# A nanobody against a bacterial NlpC/P60 protein, one replacement at a time

The starting design is a 120-residue nanobody that rests against a bacterial NlpC/P60 domain-containing protein, mainly through its CDR3 loop.

Target sequence: MDRLIGIPWGSGNPPEEADCLSLAIYAQEVLWGRKVDLGDIDTCWHDKDLREFSHNILEIIPQFCDEVKEFKVGDMATVETIGYCHVLTLVEEGIVLHTGLNSASRISRYRPLKGIRFWRIRG

Starting nanobody: QVQLQESGGGLVQPGGSLRLSCAASGSILSILRMGWYRQTPGNQRELVATINSDGRTNYADSLKGRFTISRENAENTVYLQMNSLKPEDTAIYYCKYLVQLEPYTFRAYWGQGTQVTVSS

A model of the two together, with the target as the first chain:
């Protein structure tokens, strides 16, 4: 858990930097040994346009996840706001890992949010 | 082991057409996304087109209307139909597959590249 907290926001690779998607993918490997390697080209959108980055998240996550009705430990969640998509990971019962622009990775209590969608990596 | 084999590149005159192919072989549980990228000397590799497992496509804005990505489900093959070719389309074209290898394991693979040269 400590390895996942305080990672600076950026387009680089964890653990040096992370965005919300790369943080969520990194957490899957660190906590549960699940491996998602999207290749170098998928990082090219991180610095240019947050709206485009957010749109790409919604294209990418369904490729390796199923949408689910219940948010269980090990799942990811997406929350869309105007022009942005945030990615959360349920790392313990009631506790989410997340990050944001101009911030660093952190944990918070999970609170239900309008429009939230839950995603489970396919086994 | 996953292997990608590209074909269909070559020399063509301006206004001409080419069809690139990229076939995947090896131990693959499922194929999630296929795409084409291109690279010119001294520049970064850039997106040309992608196609998802559900058939949805995405194209670089500058190429829309001239290039068509398609897939052959039964053969694990992706195609790029390139029409109305211009000298600026000269590049090495790479295919990329995002695949599931095992439960909970997903990885991208790149082809070796195929040269497309558009010249009089």
């Amino acid at each position: 858990m400590d390895r996942l907290i305080g990672i600076p926001w950026g387009s680089g690779n964890p653990p040096e930097e992370a965005d919300c998607l790369s943080l969520a993918i990194y957490a899957q490997e660190v906590l549960w040994g699940r491996k998602v390697d999207l290749g170098d080209i998928d990082t090219c959108w991180h610095d240019k346009d947050l709206r485009e980055f957010s749109h790409n998240i919604l294209e990418i996550i369904p490729q390796f996840c199923d949408e689910v009705k219940e948010f269980k430990v090990g799942d990811m969640a997406t929350v869309e706001t105007i022009g942005y998509c945030h990615v959360l990971t349920l790392v313990e019962e009631g506790i989410v890992l997340h990050t944001g622009l101009n911030s660093a990775s952190r944990i918070s209590r999970y609170r239900p949010l309008k429009g939230i969608r839950f995603w489970r990596i396919r086994g | 082991q996953v292997q990608l084999q590209e074909s269909g590149g070559g020399l063509v005159q301006p206004g001409g057409s080419l069809r690139l192919s990229c076939a995947a072989s090896g131990s693959i549980l499922s194929i999630l996304r296929m795409g084409w990228y291109r690279q010119t000397p001294g520049n970064q590799r850039e997106l040309v087109a992608t196609i998802n497992s559900d058939g949805r496509t995405n194209y670089a804005d500058s190429l829309k209307g001239r290039f068509t990505i398609s897939r052959e489900n039964a053969e694990n093959t992706v195609y790029l139909q390139m029409n109305s070719l211009k000298p600026e389309d000269t590049a090495i074209y790479y295919c990329k597959y995002l695949v599931q290898l095992e439960p909970y394991t997903f990885r991208a693979y790149w082809g070796q590249g195929t040269q497309v040269t558009v010249s009089s």

Numbering runs sequentially along each chain and follows no antibody scheme. All structures and binding effects described here are computed, and none has been measured.

The binder's Tyr104, Phe106 and Ala108 form backbone hydrogen bonds with a target strand running from Lys35 to Asp37, while Pro103 and Tyr104 meet the end of the target chain. Further along the interface, binder Lys96 pairs with target Asp42, Leu98 touches target Leu38, and the framework residues Tyr37, Arg45 and Trp110 gather around target Ile41. Arg33 in CDR1 lies against target Gln63, and Arg56 in CDR2 reaches target Glu59.

Every replacement is made in the binder. Each mutant is built from, and compared with, the current lead, which at first is this design.

## Phe106Tyr

True or false: Phe106Tyr would boost the binder's affinity for the target.

False; predicted affinity falls steeply. Phe106 hydrogen-bonds through its backbone to target Lys35 and Asp37 and sets its ring against Val36, Phe64 and Ile121. With tyrosine, no reliable binding pose emerges. This greasy patch probably has neither room nor a partner for the added hydroxyl.

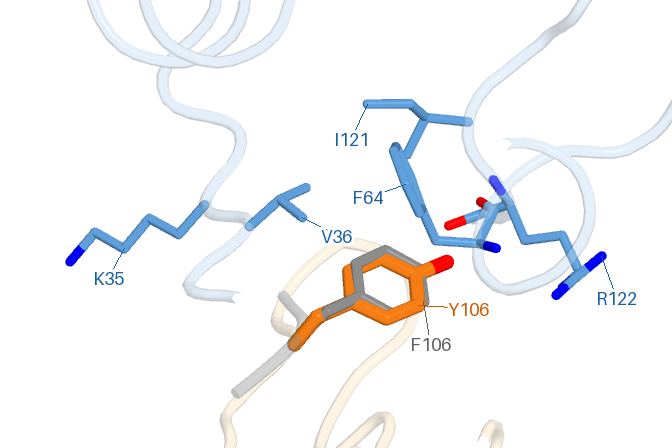
Phe106Tyr laid onto the earlier pose near target Val36, Phe64 and Ile121, with the old side chain gray, the new one orange and target residues blue. These views use one predicted model apiece and draw its polar contacts as dashes; only those that persist from model to model count as bonds in the text.

## Tyr104Ile

Would Tyr104Ile hurt how this binder sticks to the target?

Yes, it is predicted to hurt badly. Tyr104 lies against target Arg34, Ile121, Arg122 and Gly123, with backbone hydrogen bonds to Lys35 and Arg122. The isoleucine mutant cannot be placed with confidence, which suggests that a branched hydrophobic side chain is a poor substitute for a broad, flat ring.

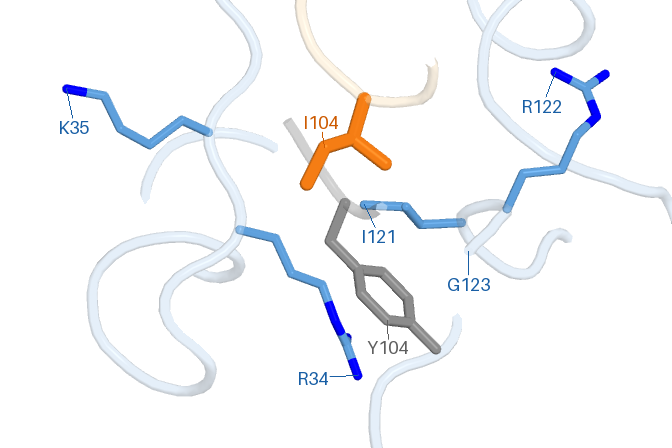
Tyr104Ile beside target Arg34, Lys35 and Ile121 to Gly123.

## Thr105Ile

Does Thr105Ile hurt the binder's binding?

Yes, modelled binding suffers greatly. Thr105 only grazes target Lys35, yet the mutant has no dependable pose. So faint a contact does not explain the loss, though threonine may help shape the loop between its aromatic neighbours.

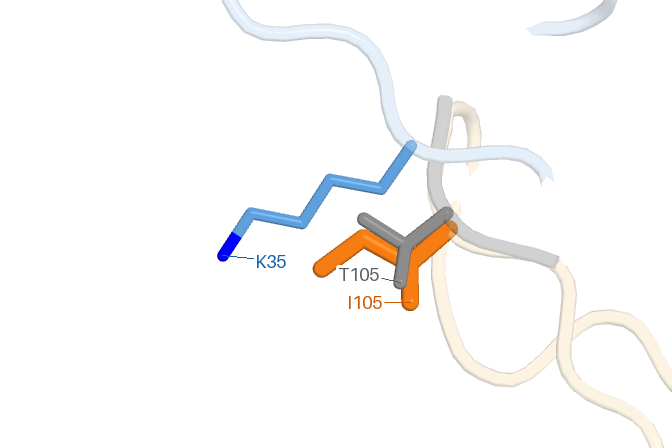
Thr105Ile laid onto the earlier pose next to target Lys35.

## Tyr104Phe

True or false: Tyr104Phe would raise the binder's affinity.

False; predicted affinity stays about level. Phenylalanine keeps the contacts with target Arg34 and Ile121 to Gly123, along with the backbone bonds to Lys35 and Arg122. The ring appears to do the work, with the hydroxyl adding little. The current lead retains tyrosine.

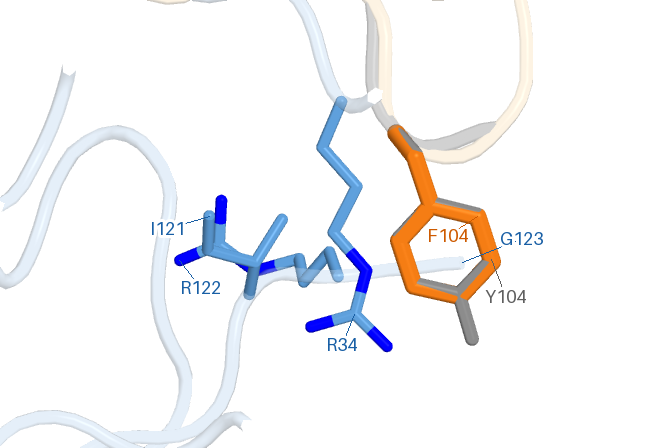
Tyr104Phe among target Arg34, Ile121, Arg122 and Gly123.

## Arg56Asn

Would Arg56Asn weaken the binder's hold on the target?

No, the prediction shows no real effect. Arg56 forms a salt bridge with target Glu59, whereas the shorter, neutral asparagine makes no lasting contact. The bridge seems to be worth little, perhaps because water competes for both charges. With nothing gained, Arg56 stays.

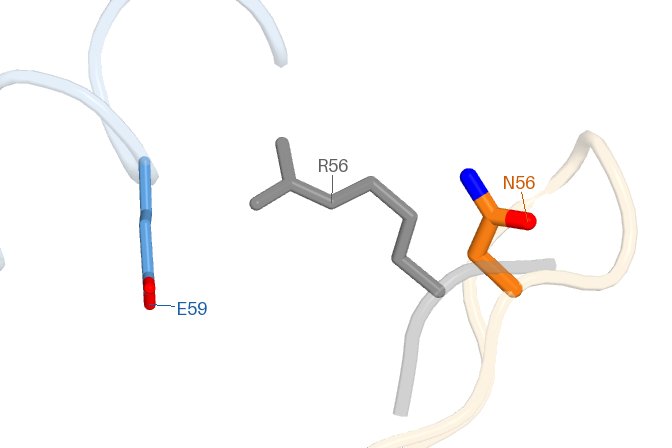
Arg56Asn near target Glu59.

## Gln100Ser

Does Gln100Ser hurt binding?

Yes, computed binding drops sharply. Gln100 in CDR3 just brushes target Arg122 and Gly123, but with serine the complex has no trustworthy arrangement. The light contacts leave this largely unexplained; glutamine's longer polar arm may help steady the loop against the target's tail.

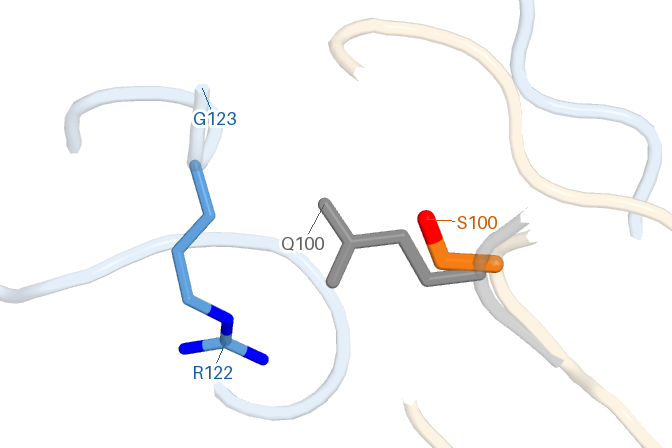
Gln100Ser laid onto the earlier pose by target Arg122 and Gly123.

## Ala108Tyr

True or false: Ala108Tyr would strengthen binding.

False; binding is predicted to be far weaker. Ala108 makes a backbone hydrogen bond with target Asp37 and tucks its methyl group against Leu38. The tyrosine mutant finds no convincing pose, plausibly because a large ring cannot fit where the two backbones come so close.

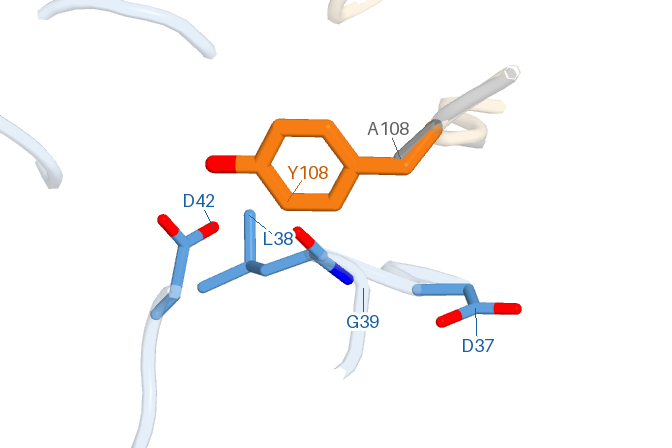
Ala108Tyr laid onto the earlier pose beside target Asp37, Leu38, Gly39 and Asp42.

## Leu32Val

Would Leu32Val hurt how the binder sticks?

No, it is expected to help. Leu32 in CDR1 only skims target Gln63 and Arg122, while valine settles against Gln63, on a helix. Elsewhere, binder Gln44 gains a hydrogen bond to target Asp47. The shorter side chain may let the nanobody seat itself more snugly. This mutant becomes the current lead.

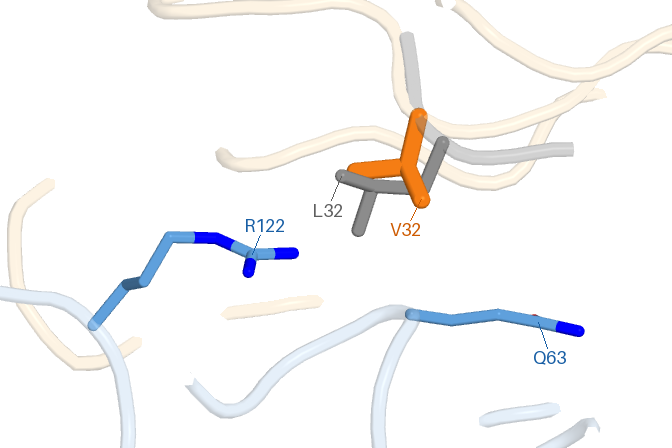
Leu32Val near target Gln63 and Arg122.

## Phe106Tyr alongside Val32

Does Phe106Tyr hurt binding with Val32 in place?

Yes, it is predicted to hurt severely. In the current lead, Phe106 rests against target Val36 and Phe64 and keeps its backbone bonds to Lys35 and Asp37. Tyrosine again leaves the pose uncertain, so the change in CDR1 does not seem to make the hydroxyl any more welcome.

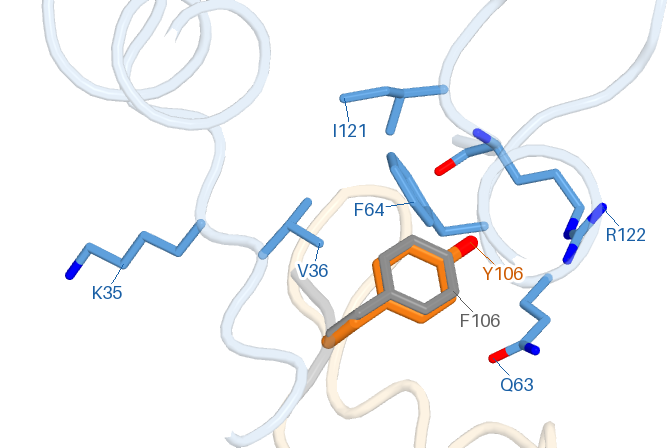
Phe106Tyr laid onto the Val32 design's pose near target Val36, Gln63, Phe64 and Ile121.

## Arg33Val

True or false: Arg33Val would boost affinity for the target.

True, predicted affinity goes up. Both arginine and valine lie against target Gln63, so the contacts alone do not account for the gain. A compact, uncharged side chain may offer the same touch without confining a long, flexible, charged one. The current lead now carries both Val32 and Val33.

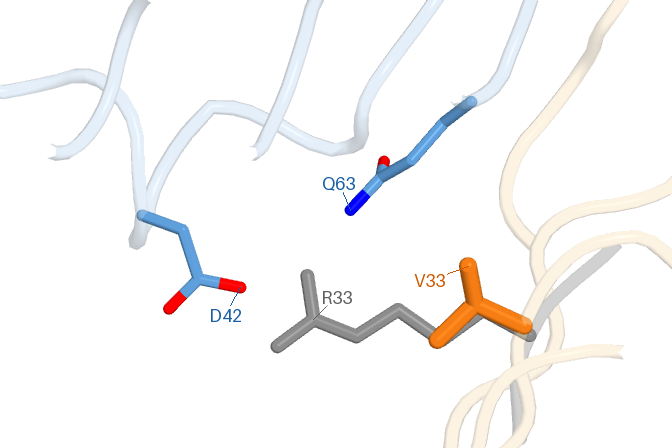
Arg33Val with target Asp42 and Gln63.

## Tyr104Asn

Would Tyr104Asn loosen the binder's grip?

Yes, the predicted loss is large. Tyr104 still spans target Arg34 and Ile121 to Gly123 in the current lead, and asparagine yields no credible pose. Its small polar amide probably cannot cover the surface that either aromatic ring does.

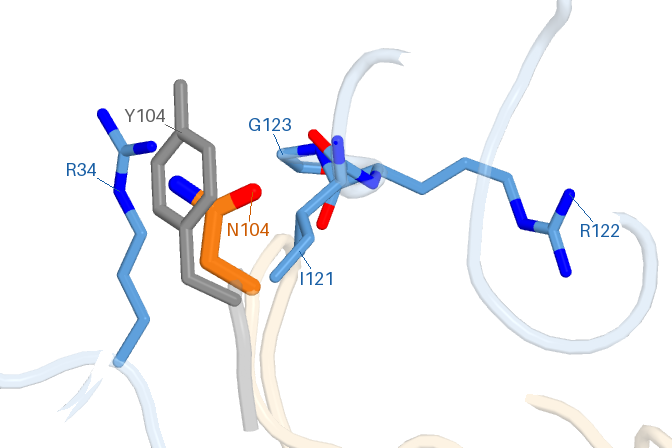
Tyr104Asn laid onto the earlier pose among target Arg34, Ile121, Arg122 and Gly123.

## Phe106Leu

Does Phe106Leu hurt the binder's binding?

Yes, modelled binding is far worse. Leucine remains hydrophobic but gives up the ring that meets target Val36 and Phe64, and the mutant cannot be reliably positioned. Together with the tyrosine results, this points to a site that needs phenylalanine's shape as well as its nonpolar character.

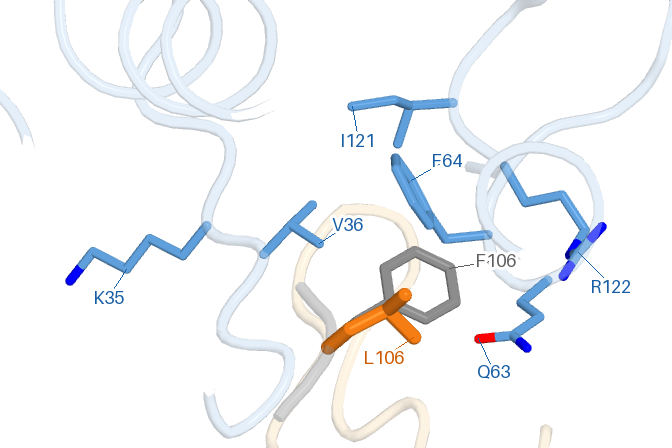
Phe106Leu laid onto the earlier pose near target Val36, Gln63, Phe64 and Ile121.

## Tyr104Asp

True or false: Tyr104Asp would improve affinity.

False; computed affinity goes down a long way. Target Arg34 and Arg122 might look like partners for a negative charge, but no well-defined pose results. Arginine can also lie flat against an aromatic ring, and that broad contact appears to be more useful here than an opposite charge.

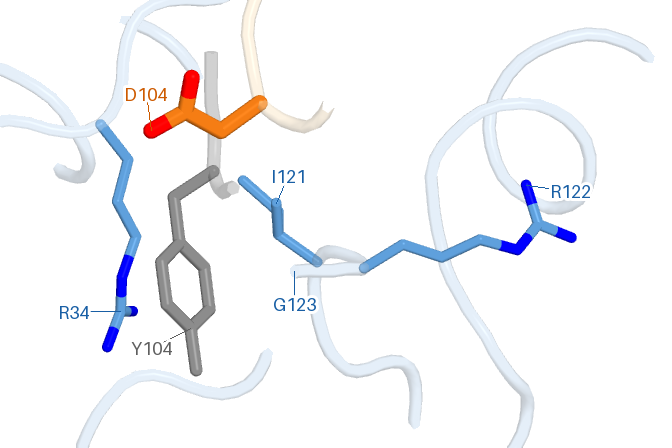
Tyr104Asp beside target Arg34, Ile121, Arg122 and Gly123.

## Lys96Ile

Would Lys96Ile hurt how the binder holds on?

Yes, it is predicted to hurt. Lys96 in CDR3 forms a salt bridge with target Asp42 and a hydrogen bond to the backbone of Leu38. Isoleucine trades these for contact with target Ile41, and binder Arg45 loses its own contact with Ile41. The new nonpolar contact apparently fails to repay the loss of a well-placed amine.

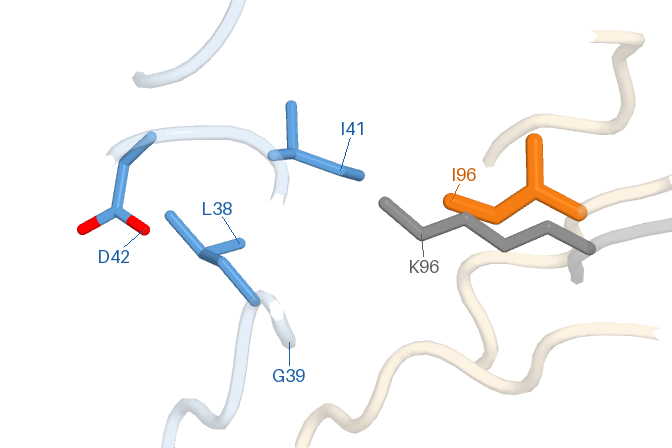
Lys96Ile near target Leu38, Gly39, Ile41 and Asp42.

## Tyr104Ser

Does Tyr104Ser hurt binding?

Yes, predicted binding is much weaker. Serine keeps the contact with target Arg34 and the backbone bond to Lys35, but lets go of Ile121 to Gly123, including the backbone bond to Arg122. Binder Thr105 moves against target Lys35, while the Arg56 bridge to target Glu59 and the Leu98 contact with target Gln63 disappear. The ring therefore seems to hold the target's strand and tail in a single grip.

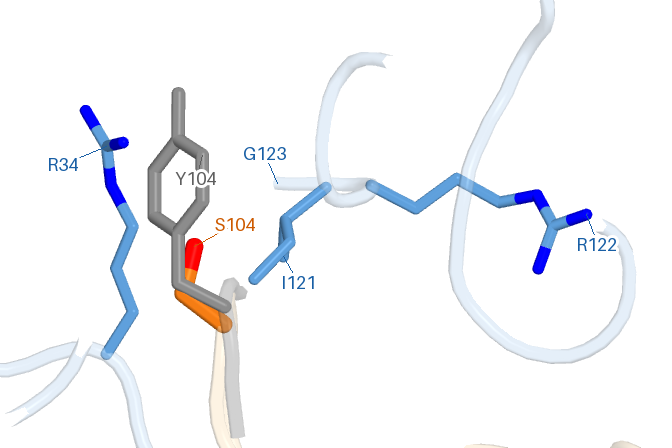
Tyr104Ser among target Arg34, Ile121, Arg122 and Gly123.

## Pro103Gly

True or false: Pro103Gly would increase the binder's affinity.

False; affinity is expected to fall heavily. Pro103 rests against the target's last residue, Gly123, and glycine leaves the binder without a settled pose. Proline restricts the backbone whereas glycine frees it, so the loop may lose the shape that presents Tyr104.

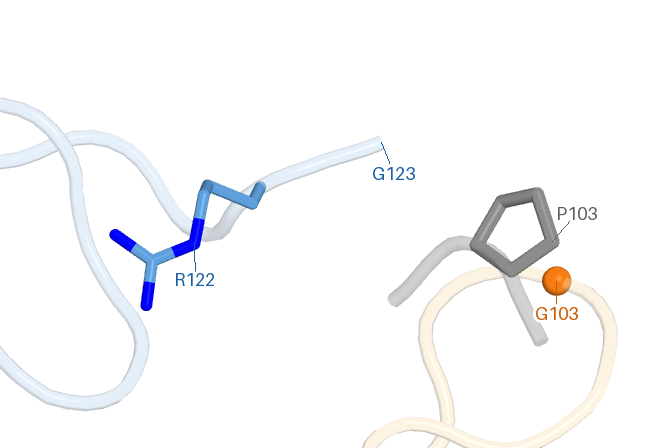
Pro103Gly laid onto the earlier pose by target Arg122 and Gly123.

## Pro103Leu

Would Pro103Leu hurt how this binder sticks to the target?

Yes, it is predicted to do considerable harm. Leucine still touches target Gly123, but the pose shifts. Binder Tyr104 loses its contact with target Ile121 and its backbone bond to Arg122, and binder Leu98 parts from target Gln63. As with glycine, the likely cause is the loss of proline's hold on the loop's shape.

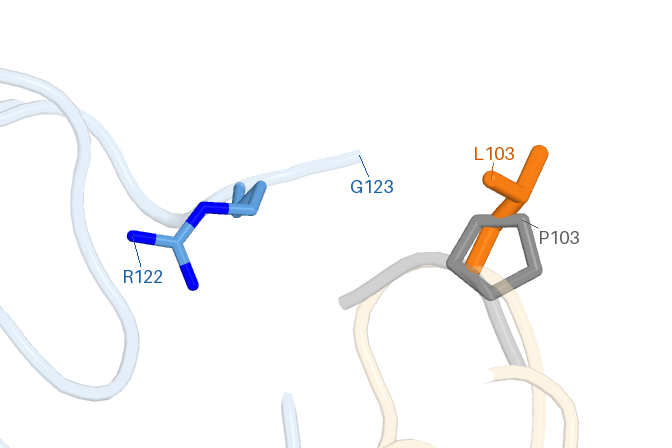
Pro103Leu next to target Arg122 and Gly123.

## The final design

The best design carries Leu32Val and Arg33Val. It is predicted to bind far better than the start, although its modelled interface is only moderately confident.

Final nanobody: QVQLQESGGGLVQPGGSLRLSCAASGSILSIVVMGWYRQTPGNQRELVATINSDGRTNYADSLKGRFTISRENAENTVYLQMNSLKPEDTAIYYCKYLVQLEPYTFRAYWGQGTQVTVSS

Both valines lie against target Gln63, as does binder Leu98. Binder Tyr37 hydrogen-bonds to target Asp42, and binder Gln100 to the backbone of target Arg122. The Gln44 bond seen with Leu32Val is not among the final contacts.

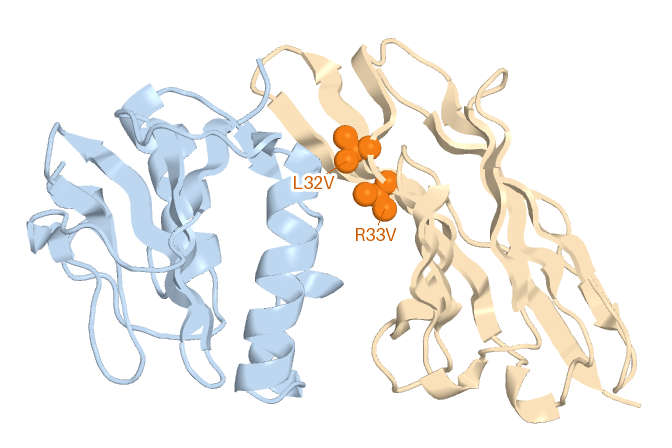
The whole final complex, with the target pale blue, the binder pale orange and the side chains that differ from the start as orange spheres.

## What this target wants from a binder

The predictions favor a CDR3 that pairs its backbone with the target's Lys35 to Asp37 strand and with Arg122. Binder position 104 needs an aromatic ring, either tyrosine or phenylalanine, between target Arg34 and the chain's end. Position 106 is stricter, with phenylalanine preferred over both tyrosine and leucine against target Val36 and Phe64.

Around these anchors, the predictions favor keeping Pro103, Gln100 and Thr105, a small alanine at 108, and Lys96 for its polar bonds to target Asp42 and Leu38. The salt bridge from binder Arg56 looks dispensable, and the framework contacts around target Ile41 are not tested directly. The predicted gains come from compact valines at CDR1 positions 32 and 33, facing target Gln63.

The changes to avoid are removing either ring, adding a hydroxyl at 106 or bulk at 108, replacing the proline, and trading the charge at 96 for a hydrophobic side chain. A CDR3 residue should not be assumed free to change simply because it hardly meets the target.